# Side-chain substitutions in a minibinder against a Rab-GAP TBC domain

A largely nonpolar, helical protein surface poses a problem of fit: a binder must cover its aliphatic and aromatic side chains while satisfying any polar groups it buries. The surface here belongs to a Rab-GAP TBC domain-containing protein from Protostomia, and the binder is a 65-residue, three-helix miniprotein. All structures and binding outcomes below are computed, not measured.

Target sequence: MMGLLSNMLKTKDIDIYEHLKSQELHPQYYSFRSLTLLLSQEFSLPDVLRIWDSVFLDEQRFNFLIKICCSMILIQREAILENDFASNVKLLQNYPRIDINVVITYAVSLA

Starting binder, the initial lead: MMTRREIVDITIERIRRRLASTDEDSEFYRILREALRAAKEAREGSEEGYEELKRLMIMSLFIAA

Folding the sequences together gives this model.
């Protein structure tokens, strides 16, 4: 899972990938726990259950999760590219409140 | 119309089904056992239990099987 996030970032947005790499920032170390918390705050339990079932019924469960994580990073593109290391760590650990439908729509578009 | 208790009961059943096919020594198994404990609290009306259940289910998705 961890290497897959970095590879997807590289494929989808080379500028973000290179910027984070130049800061020696490994987004997986800072983002998964915060994203877990953020998703729990934005989804109701029925929605979580639908996602949970979909991941285990779909052999692409890994890809869907990576798309969600990647989308949350890409949505913050302008901030990430302007920020130094410390600001990006704070951003990923304390991800701003967001309408989850924006994240899902973005993730679906990553095809 | 589904109540919060009804959705928690469905969630418990889904977790139990998954546990039956999961290696007892795995991190995924341990997370799901914690989720069942949170679900018991949620079933009794605990808001903290409900939120912890959601968090643990989401966390389990990040733990590769």
């Amino acid at each position: 899972m961890m290497g897959l996030l970095s590879n997807m970032l590289k494929t989808k947005d080379i500028d973000i990938y290179e910027h984070l790499k130049s800061q020696e920032l490994h987004p997986q170390y800072y983002s998964f726990r915060s994203l877990t918390l953020l998703l729990s705050q934005e989804f109701s339990l029925p929605d979580v259950l639908r996602i949970w079932d979909s991941v285990f019924l779909d052999e692409q469960r890994f890809n869907f999760l990576i798309k969600i994580c990647c989308s949350m990073i890409l949505i913050q593109r302008e901030a990430i590219l302007e920020n130094d290391f410390a600001s990006n760590v704070k951003l990923l650990q304390n991800y701003p409140r967001i309408d989850i439908n924006v994240v899902i729509t973005y993730a679906v578009s990553l095809a | 119309m589904m109540t919060r208790r009804e959705i928690v009961d469905i969630t418990i059943e889904r977790i139990r089904r998954r546990l039956a096919s999961t290696d007892e020594d795995s991190e995924f198994y341990r997370i799901l056992r914690e989720a069942l404990r949170a679900a018991k609290e949620a079933r009794e009306g605990s808001e903290e239990g409900y939120e912890e259940l959601k968090r643990l289910m989401i966390m389990s998705l990040f733990i590769a099987a």

Each design adds substitutions to the current lead. Residues belong to the binder unless assigned to the target.

## 1. Ile7→Val + Ile15→Thr + Phe28→Tyr

This variant's affinity is estimated to be lower than the current lead's. In the lead, Ile7 on helix 1 rests against target Leu45 and Pro46, Ile15 grazes target Trp52, and Phe28 on helix 2 meets target Phe56. Shorter or more polar side chains may cover these nonpolar groups less well, but the variant has no reliable pose to inspect.

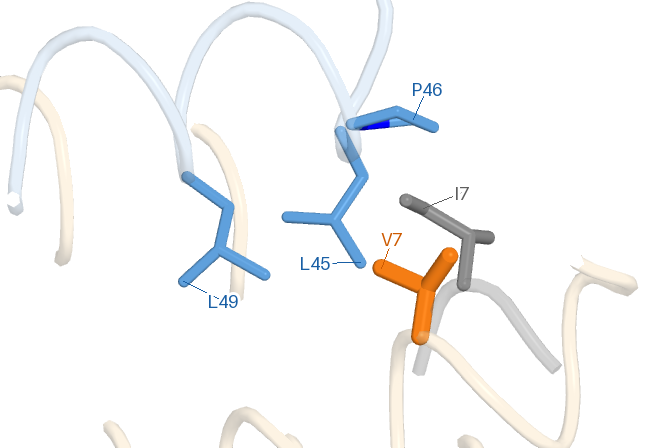
Ile7→Val near target Leu45, Pro46 and Leu49, with the old side chain gray, the new one orange and target residues blue. In every panel, a dashed line is a polar contact in that particular model; the description keeps to bonds found in a majority of the models.

## 2. Lys54→Trp + Ile58→Tyr + Ala65→Glu

The variant is predicted to bind far worse, and its placement is uncertain. On helix 3, Lys54 hydrogen-bonds to the backbone of target Ser40 and Phe43, while Ile58 fits among target Thr36, Leu39, Ser40 and Val48. Two bulky rings could crowd this region and forfeit those bonds. Terminal Ala65 has no stable contact to lose.

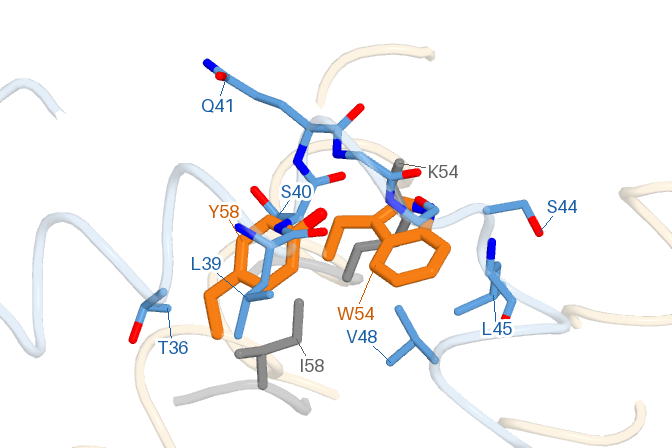
Lys54→Trp and Ile58→Tyr, overlaid on the lead's pose, near target Leu39, Ser40, Phe43 and Val48.

## 3. Phe28→Trp + Ser60→Gly + Phe62→His

The predicted effect on binding is strongly unfavorable, and no dependable pose emerges. Glycine cannot reproduce the Ser60 hydroxyl, the likely source of a hydrogen bond to target Trp52, and may loosen helix 3. Histidine is more polar than Phe62, which touches target Met1, Phe32 and Thr36. Tryptophan enlarges the ring facing target Phe56.

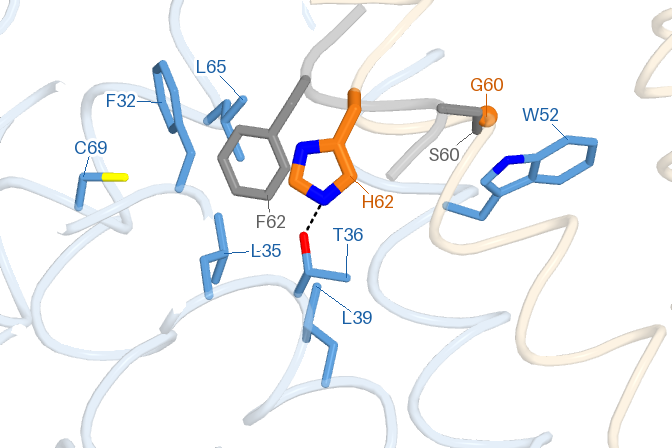
Phe62→His and Ser60→Gly with target Phe32, Thr36 and Trp52.

## 4. Phe28→Tyr + Met57→Arg + Leu61→Asn

By the model's reckoning, this is a much weaker binder than the current lead, with no settled position. Met57 lies against target Trp52, and Leu61 against target Trp52, Val55 and Phe56. Burying a charge and an amide here is plausibly costly, although the hydroxyl of Tyr28 may also contribute.

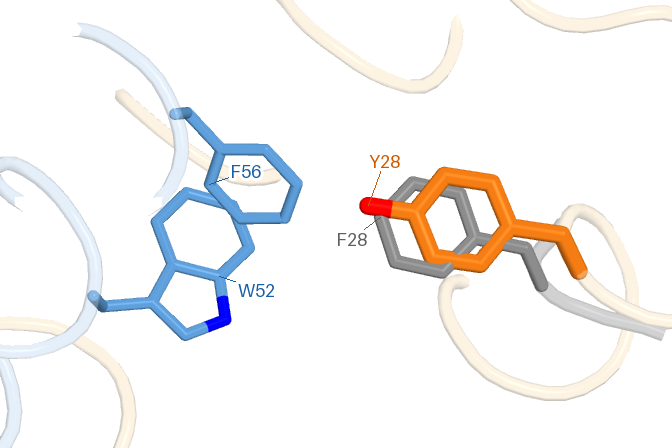
Phe28→Tyr, overlaid on the lead's pose, beside target Trp52 and Phe56.

## 5. Arg14→Lys + Met57→Val + Ala65→Trp

Predicted binding remains about the same, so the lead is retained. Lys14 preserves the salt bridge to target Asp53, and Thr11 picks up target Leu49, which Arg14 had touched. Val57 contacts target Val48 and Trp52 but lacks the backbone hydrogen bond that Met57 makes with the latter. Trp65 reaches target Phe62, Leu65 and Ile66. Gains and losses may cancel.

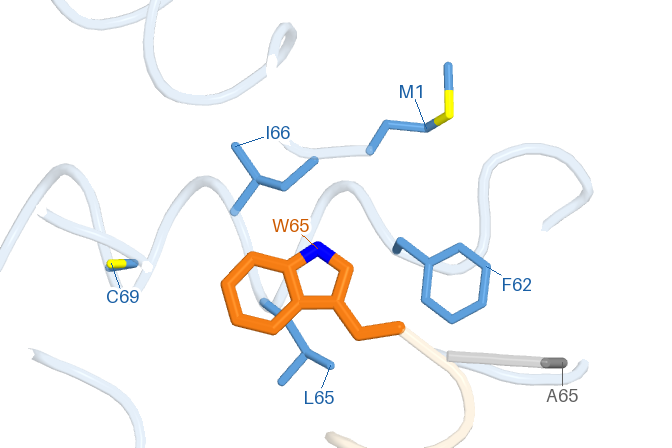
Ala65→Trp near target Phe62, Leu65 and Ile66, with the old binder overlaid on the new pose.

## 6. Arg14→Met + Ser60→Val + Leu61→Gln

The modelled interaction loses much of its strength, and the pose becomes unreliable. Neutral Met14 cannot form a salt bridge with target Asp53, Val60 has no hydroxyl to offer target Trp52, and Gln61 brings an amide to a hydrophobic patch. Any of these could explain the decline.

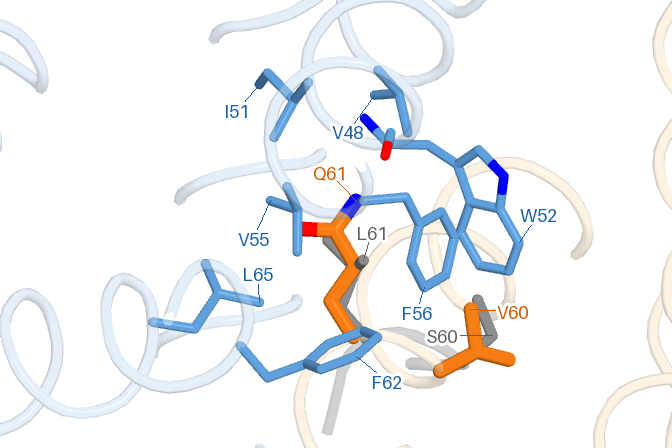
Leu61→Gln and Ser60→Val with target Trp52, Val55 and Phe56.

## 7. Arg14→Leu + Ile58→Leu + Ala64→Leu

Affinity is estimated to fall below that of the current lead. Leu14 removes the charge that pairs with target Asp53, Leu58 shifts the branching of a well-packed side chain, and Leu64 adds bulk where alanine only brushes target Phe62. The lost salt bridge is a reasonable suspect, though no trustworthy pose is available to check this.

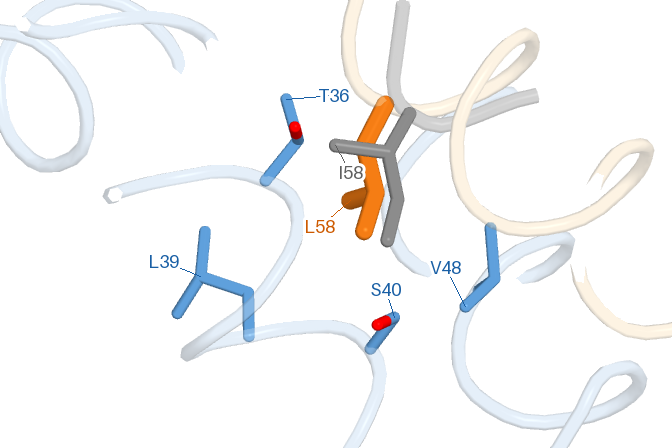
Ile58→Leu among target Thr36, Leu39, Ser40 and Val48.

## 8. Arg14→Lys + Ile58→Leu + Ala65→Asn

This variant is predicted to bind far better and becomes the current lead. Lys14 keeps the salt bridge to target Asp53, and Leu58 has the same neighbors as isoleucine. Asn65 and binder Phe62 both gain contact with target Phe62, while Leu32 leaves target Trp52.

A better-seated C-terminus may help, but no substitution can be credited alone. Leu58 is evidently tolerated, which points to position 14 or 64 in design 7.

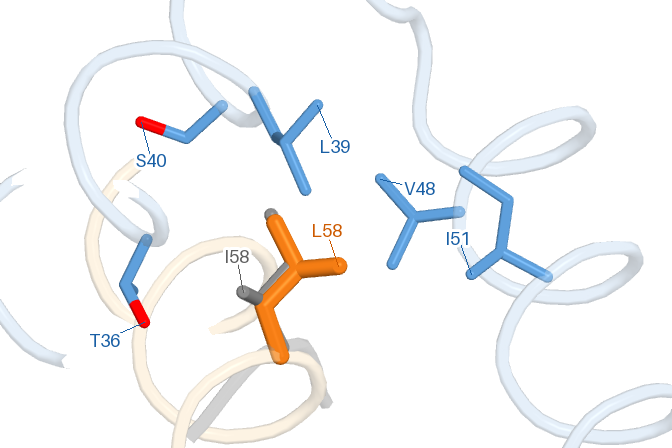
Ile58→Leu with target Thr36, Leu39, Ser40, Val48 and Ile51.

## 9. Val8→Ile + Ile10→Val + Met59→Gln

The computed effect on binding is favorable, and all three substitutions pass into the current lead. Positions 8 and 10 only skim target Leu45 and Leu49, respectively, before and after. Gln59 gives up methionine's packing against target Arg33 and Thr36, merely grazing the latter.

The new contacts arise elsewhere: Thr11 meets target Leu45, and Met57 reaches target Val48 and Leu49. These peripheral changes may let the helices settle more closely.

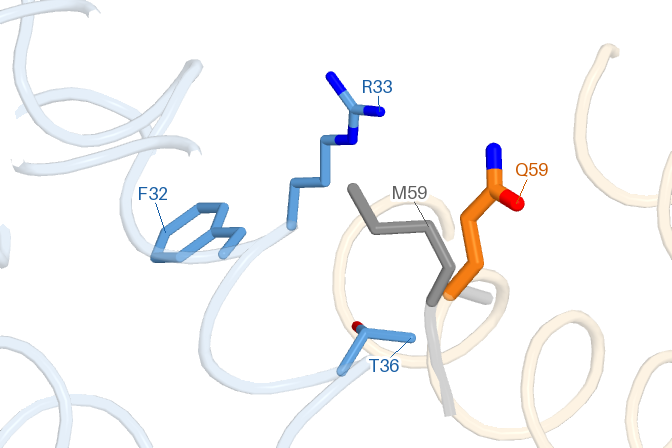
Met59→Gln beside target Phe32, Arg33 and Thr36.

## 10. Arg18→Trp + Leu61→Gln + Phe62→Ile

The model rates this a much weaker binder than the current lead and cannot place it confidently. Arg18 on helix 1 and Leu61 both cover target Trp52 and Phe56, where a rigid indole and a polar amide may fit poorly. Ile62 removes the ring that now meets target Phe32, Phe62 and Leu65.

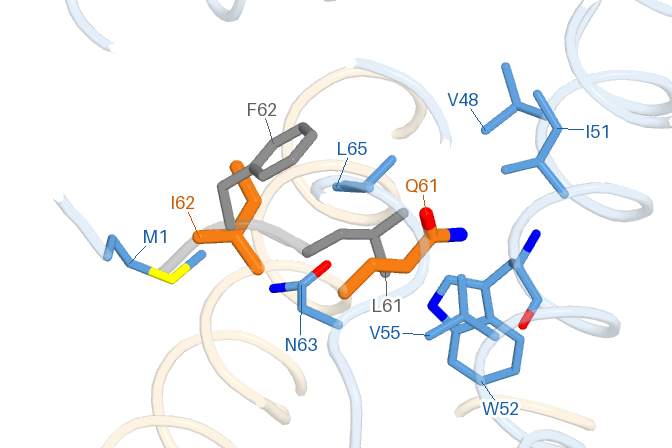
Leu61→Gln and Phe62→Ile near target Trp52, Val55 and Leu65.

## 11. Ile7→Thr + Arg18→Gln + Ala64→Leu

Binding probably deteriorates in this prediction. Thr7 still touches target Leu45 and Pro46, Gln18 still touches target Trp52 and Phe56, and Leu64 packs against target Phe56 where alanine barely did. However, the Thr11 and Met57 contacts gained in design 9 disappear. Keeping the same neighbors may not suffice when position 7 becomes polar and position 18 loses its charge.

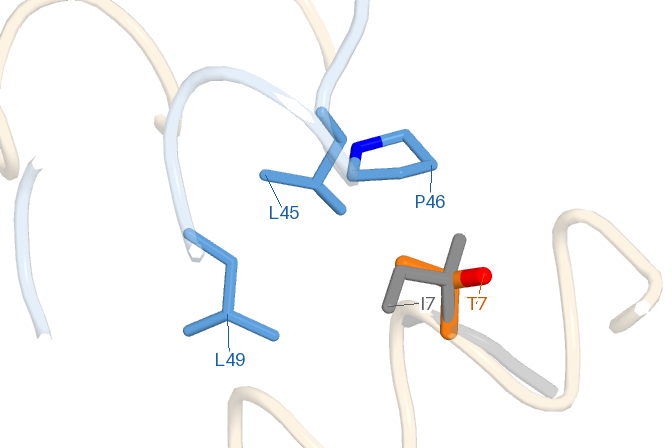
Ile7→Thr beside target Leu45, Pro46 and Leu49.

## 12. Thr11→Asp + Leu53→Pro + Ser60→Asp

The predicted interaction weakens sharply, leaving no credible pose. Thr11 and Leu53 both contact target Leu45. Aspartate brings a charge to that nonpolar side chain, and proline probably distorts helix 3. Asp60 places another carboxylate where serine hydrogen-bonds to target Trp52.

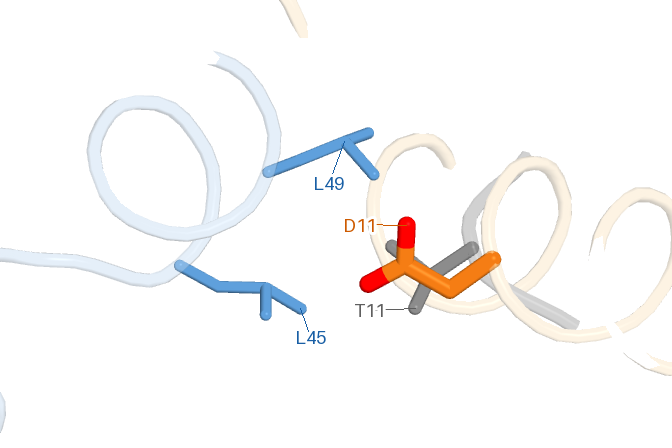
Thr11→Asp, overlaid on the lead's pose, near target Leu45 and Leu49.

## 13. Leu53→Met + Phe62→Tyr + Ala64→Gln

Estimated affinity is far below that of the current lead, and the binding mode is unresolved. Tyr62 may bury a hydroxyl among target Phe32, Phe62 and Leu65. Met53 alters the packing against target Leu45, and Gln64 adds an amide near target Phe56. The lead's contacts do not fully explain so large a loss from modest changes.

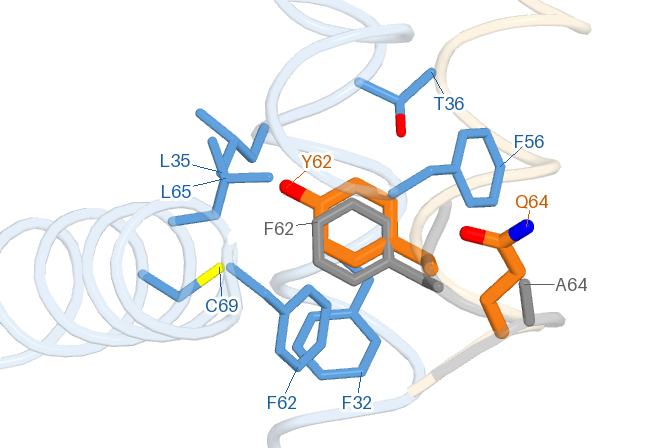
Phe62→Tyr and Ala64→Gln, overlaid on the lead's pose, near target Phe32, Phe56, Phe62 and Leu65.

## 14. Glu51→Arg + Leu53→Tyr + Leu58→Gln

The variant is expected to bind far worse and adopts no convincing pose. Glu51 only brushes target Ser40, so the two leucines are likelier to matter. Tyr53 may crowd target Leu45, while Gln58 puts a polar group against target Leu39 and Val48.

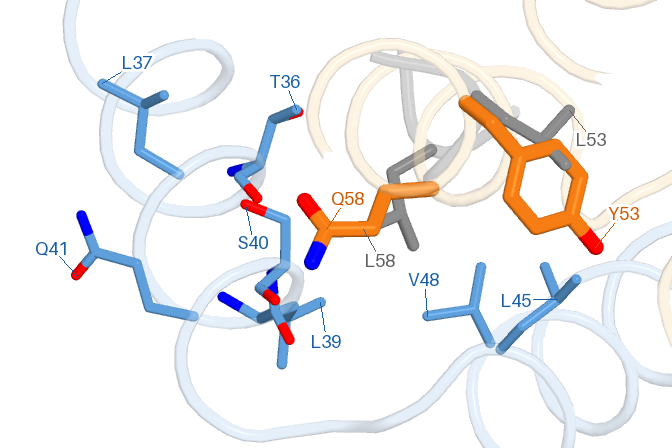
Leu58→Gln and Leu53→Tyr, overlaid on the lead's pose, near target Leu39, Ser40, Leu45 and Val48.

## 15. Ile7→Ala + Phe28→Ala + Tyr50→Glu

The modelled effect on binding is unfavorable. Ala7 keeps target Leu45 but loses Pro46, and Ala28 no longer reaches target Phe56. On helix 3, Glu50 loses tyrosine's hydrogen bond to the backbone of target Leu45 and scarcely touches that residue. Ile8 gains contact there, but Thr11, Lys14 and Lys54 each lose one, suggesting a thinner interface overall.

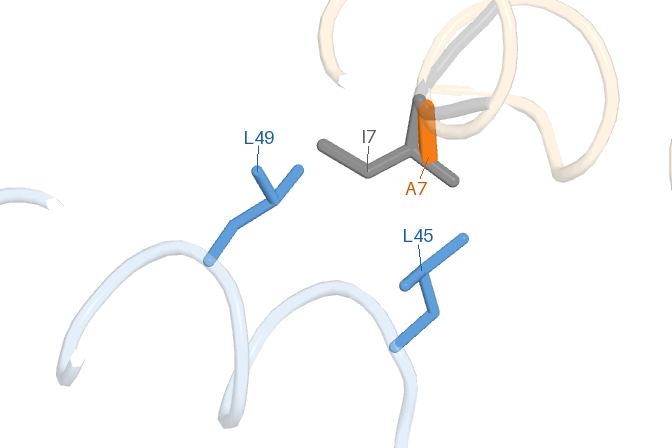
Ile7→Ala near target Leu45 and Leu49, with the old binder overlaid on the new pose.

## 16. Arg18→Glu + Phe28→Leu + Tyr50→His

By the model's estimate, this is a far weaker binder than the current lead. Glu18 stays against target Trp52 and Phe56, but an anion is likely to suit these rings, and nearby target Asp53, less than a cation. Leu28 loses target Phe56. His50 touches target Leu45 without the backbone hydrogen bond, and Thr11 and Lys54 each shed a contact.

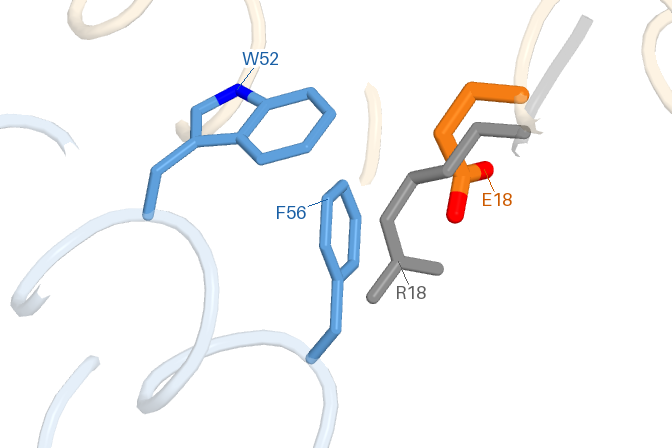
Arg18→Glu against target Trp52 and Phe56.

## What the target asks of a binder

Design 9 is the best overall, with a confidently modelled interface and far better predicted binding than the start. It carries Val8→Ile + Ile10→Val + Arg14→Lys + Ile58→Leu + Met59→Gln + Ala65→Asn.

Final sequence: MMTRREIIDVTIEKIRRRLASTDEDSEFYRILREALRAAKEAREGSEEGYEELKRLMLQSLFIAN

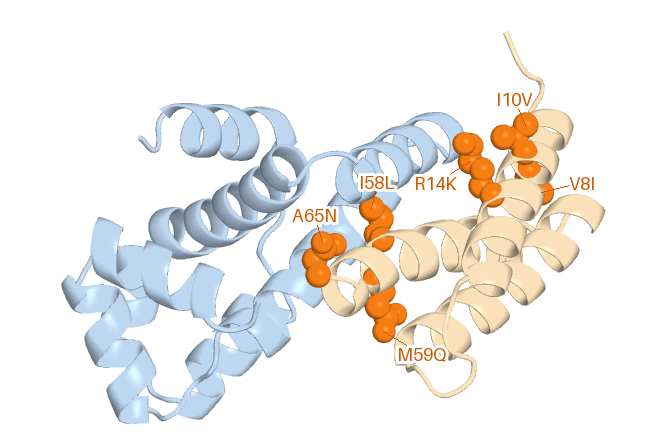
The final complex, with the target pale blue, the binder pale orange and side chains that differ from the start as orange spheres.

Because substitutions always come in groups, preferences at single positions are inferences. The predictions favor a hydrophobic face on helix 3: Leu53 against target Leu45, Met57 and Leu61 around target Trp52, Leu58 by target Leu39 and Val48, and Phe62 among target Phe32, Phe62 and Leu65. Ile7 and Thr11 complete the cover of target Leu45, and Phe28 that of target Phe56.

The favored polar groups have specific partners. Lys14 pairs with target Asp53, Arg18 lies against the rings of target Trp52 and Phe56, Tyr50 and Lys54 hydrogen-bond to the target backbone, and Ser60 to target Trp52. Peripheral positions 8, 10, 59 and 65 appear more accommodating.

The predictions argue against polar side chains at positions 58, 61 and 62, bulky rings at 54 and 58, proline within helix 3, smaller residues at 7 and 28, and loss of positive charge at 14 or 18.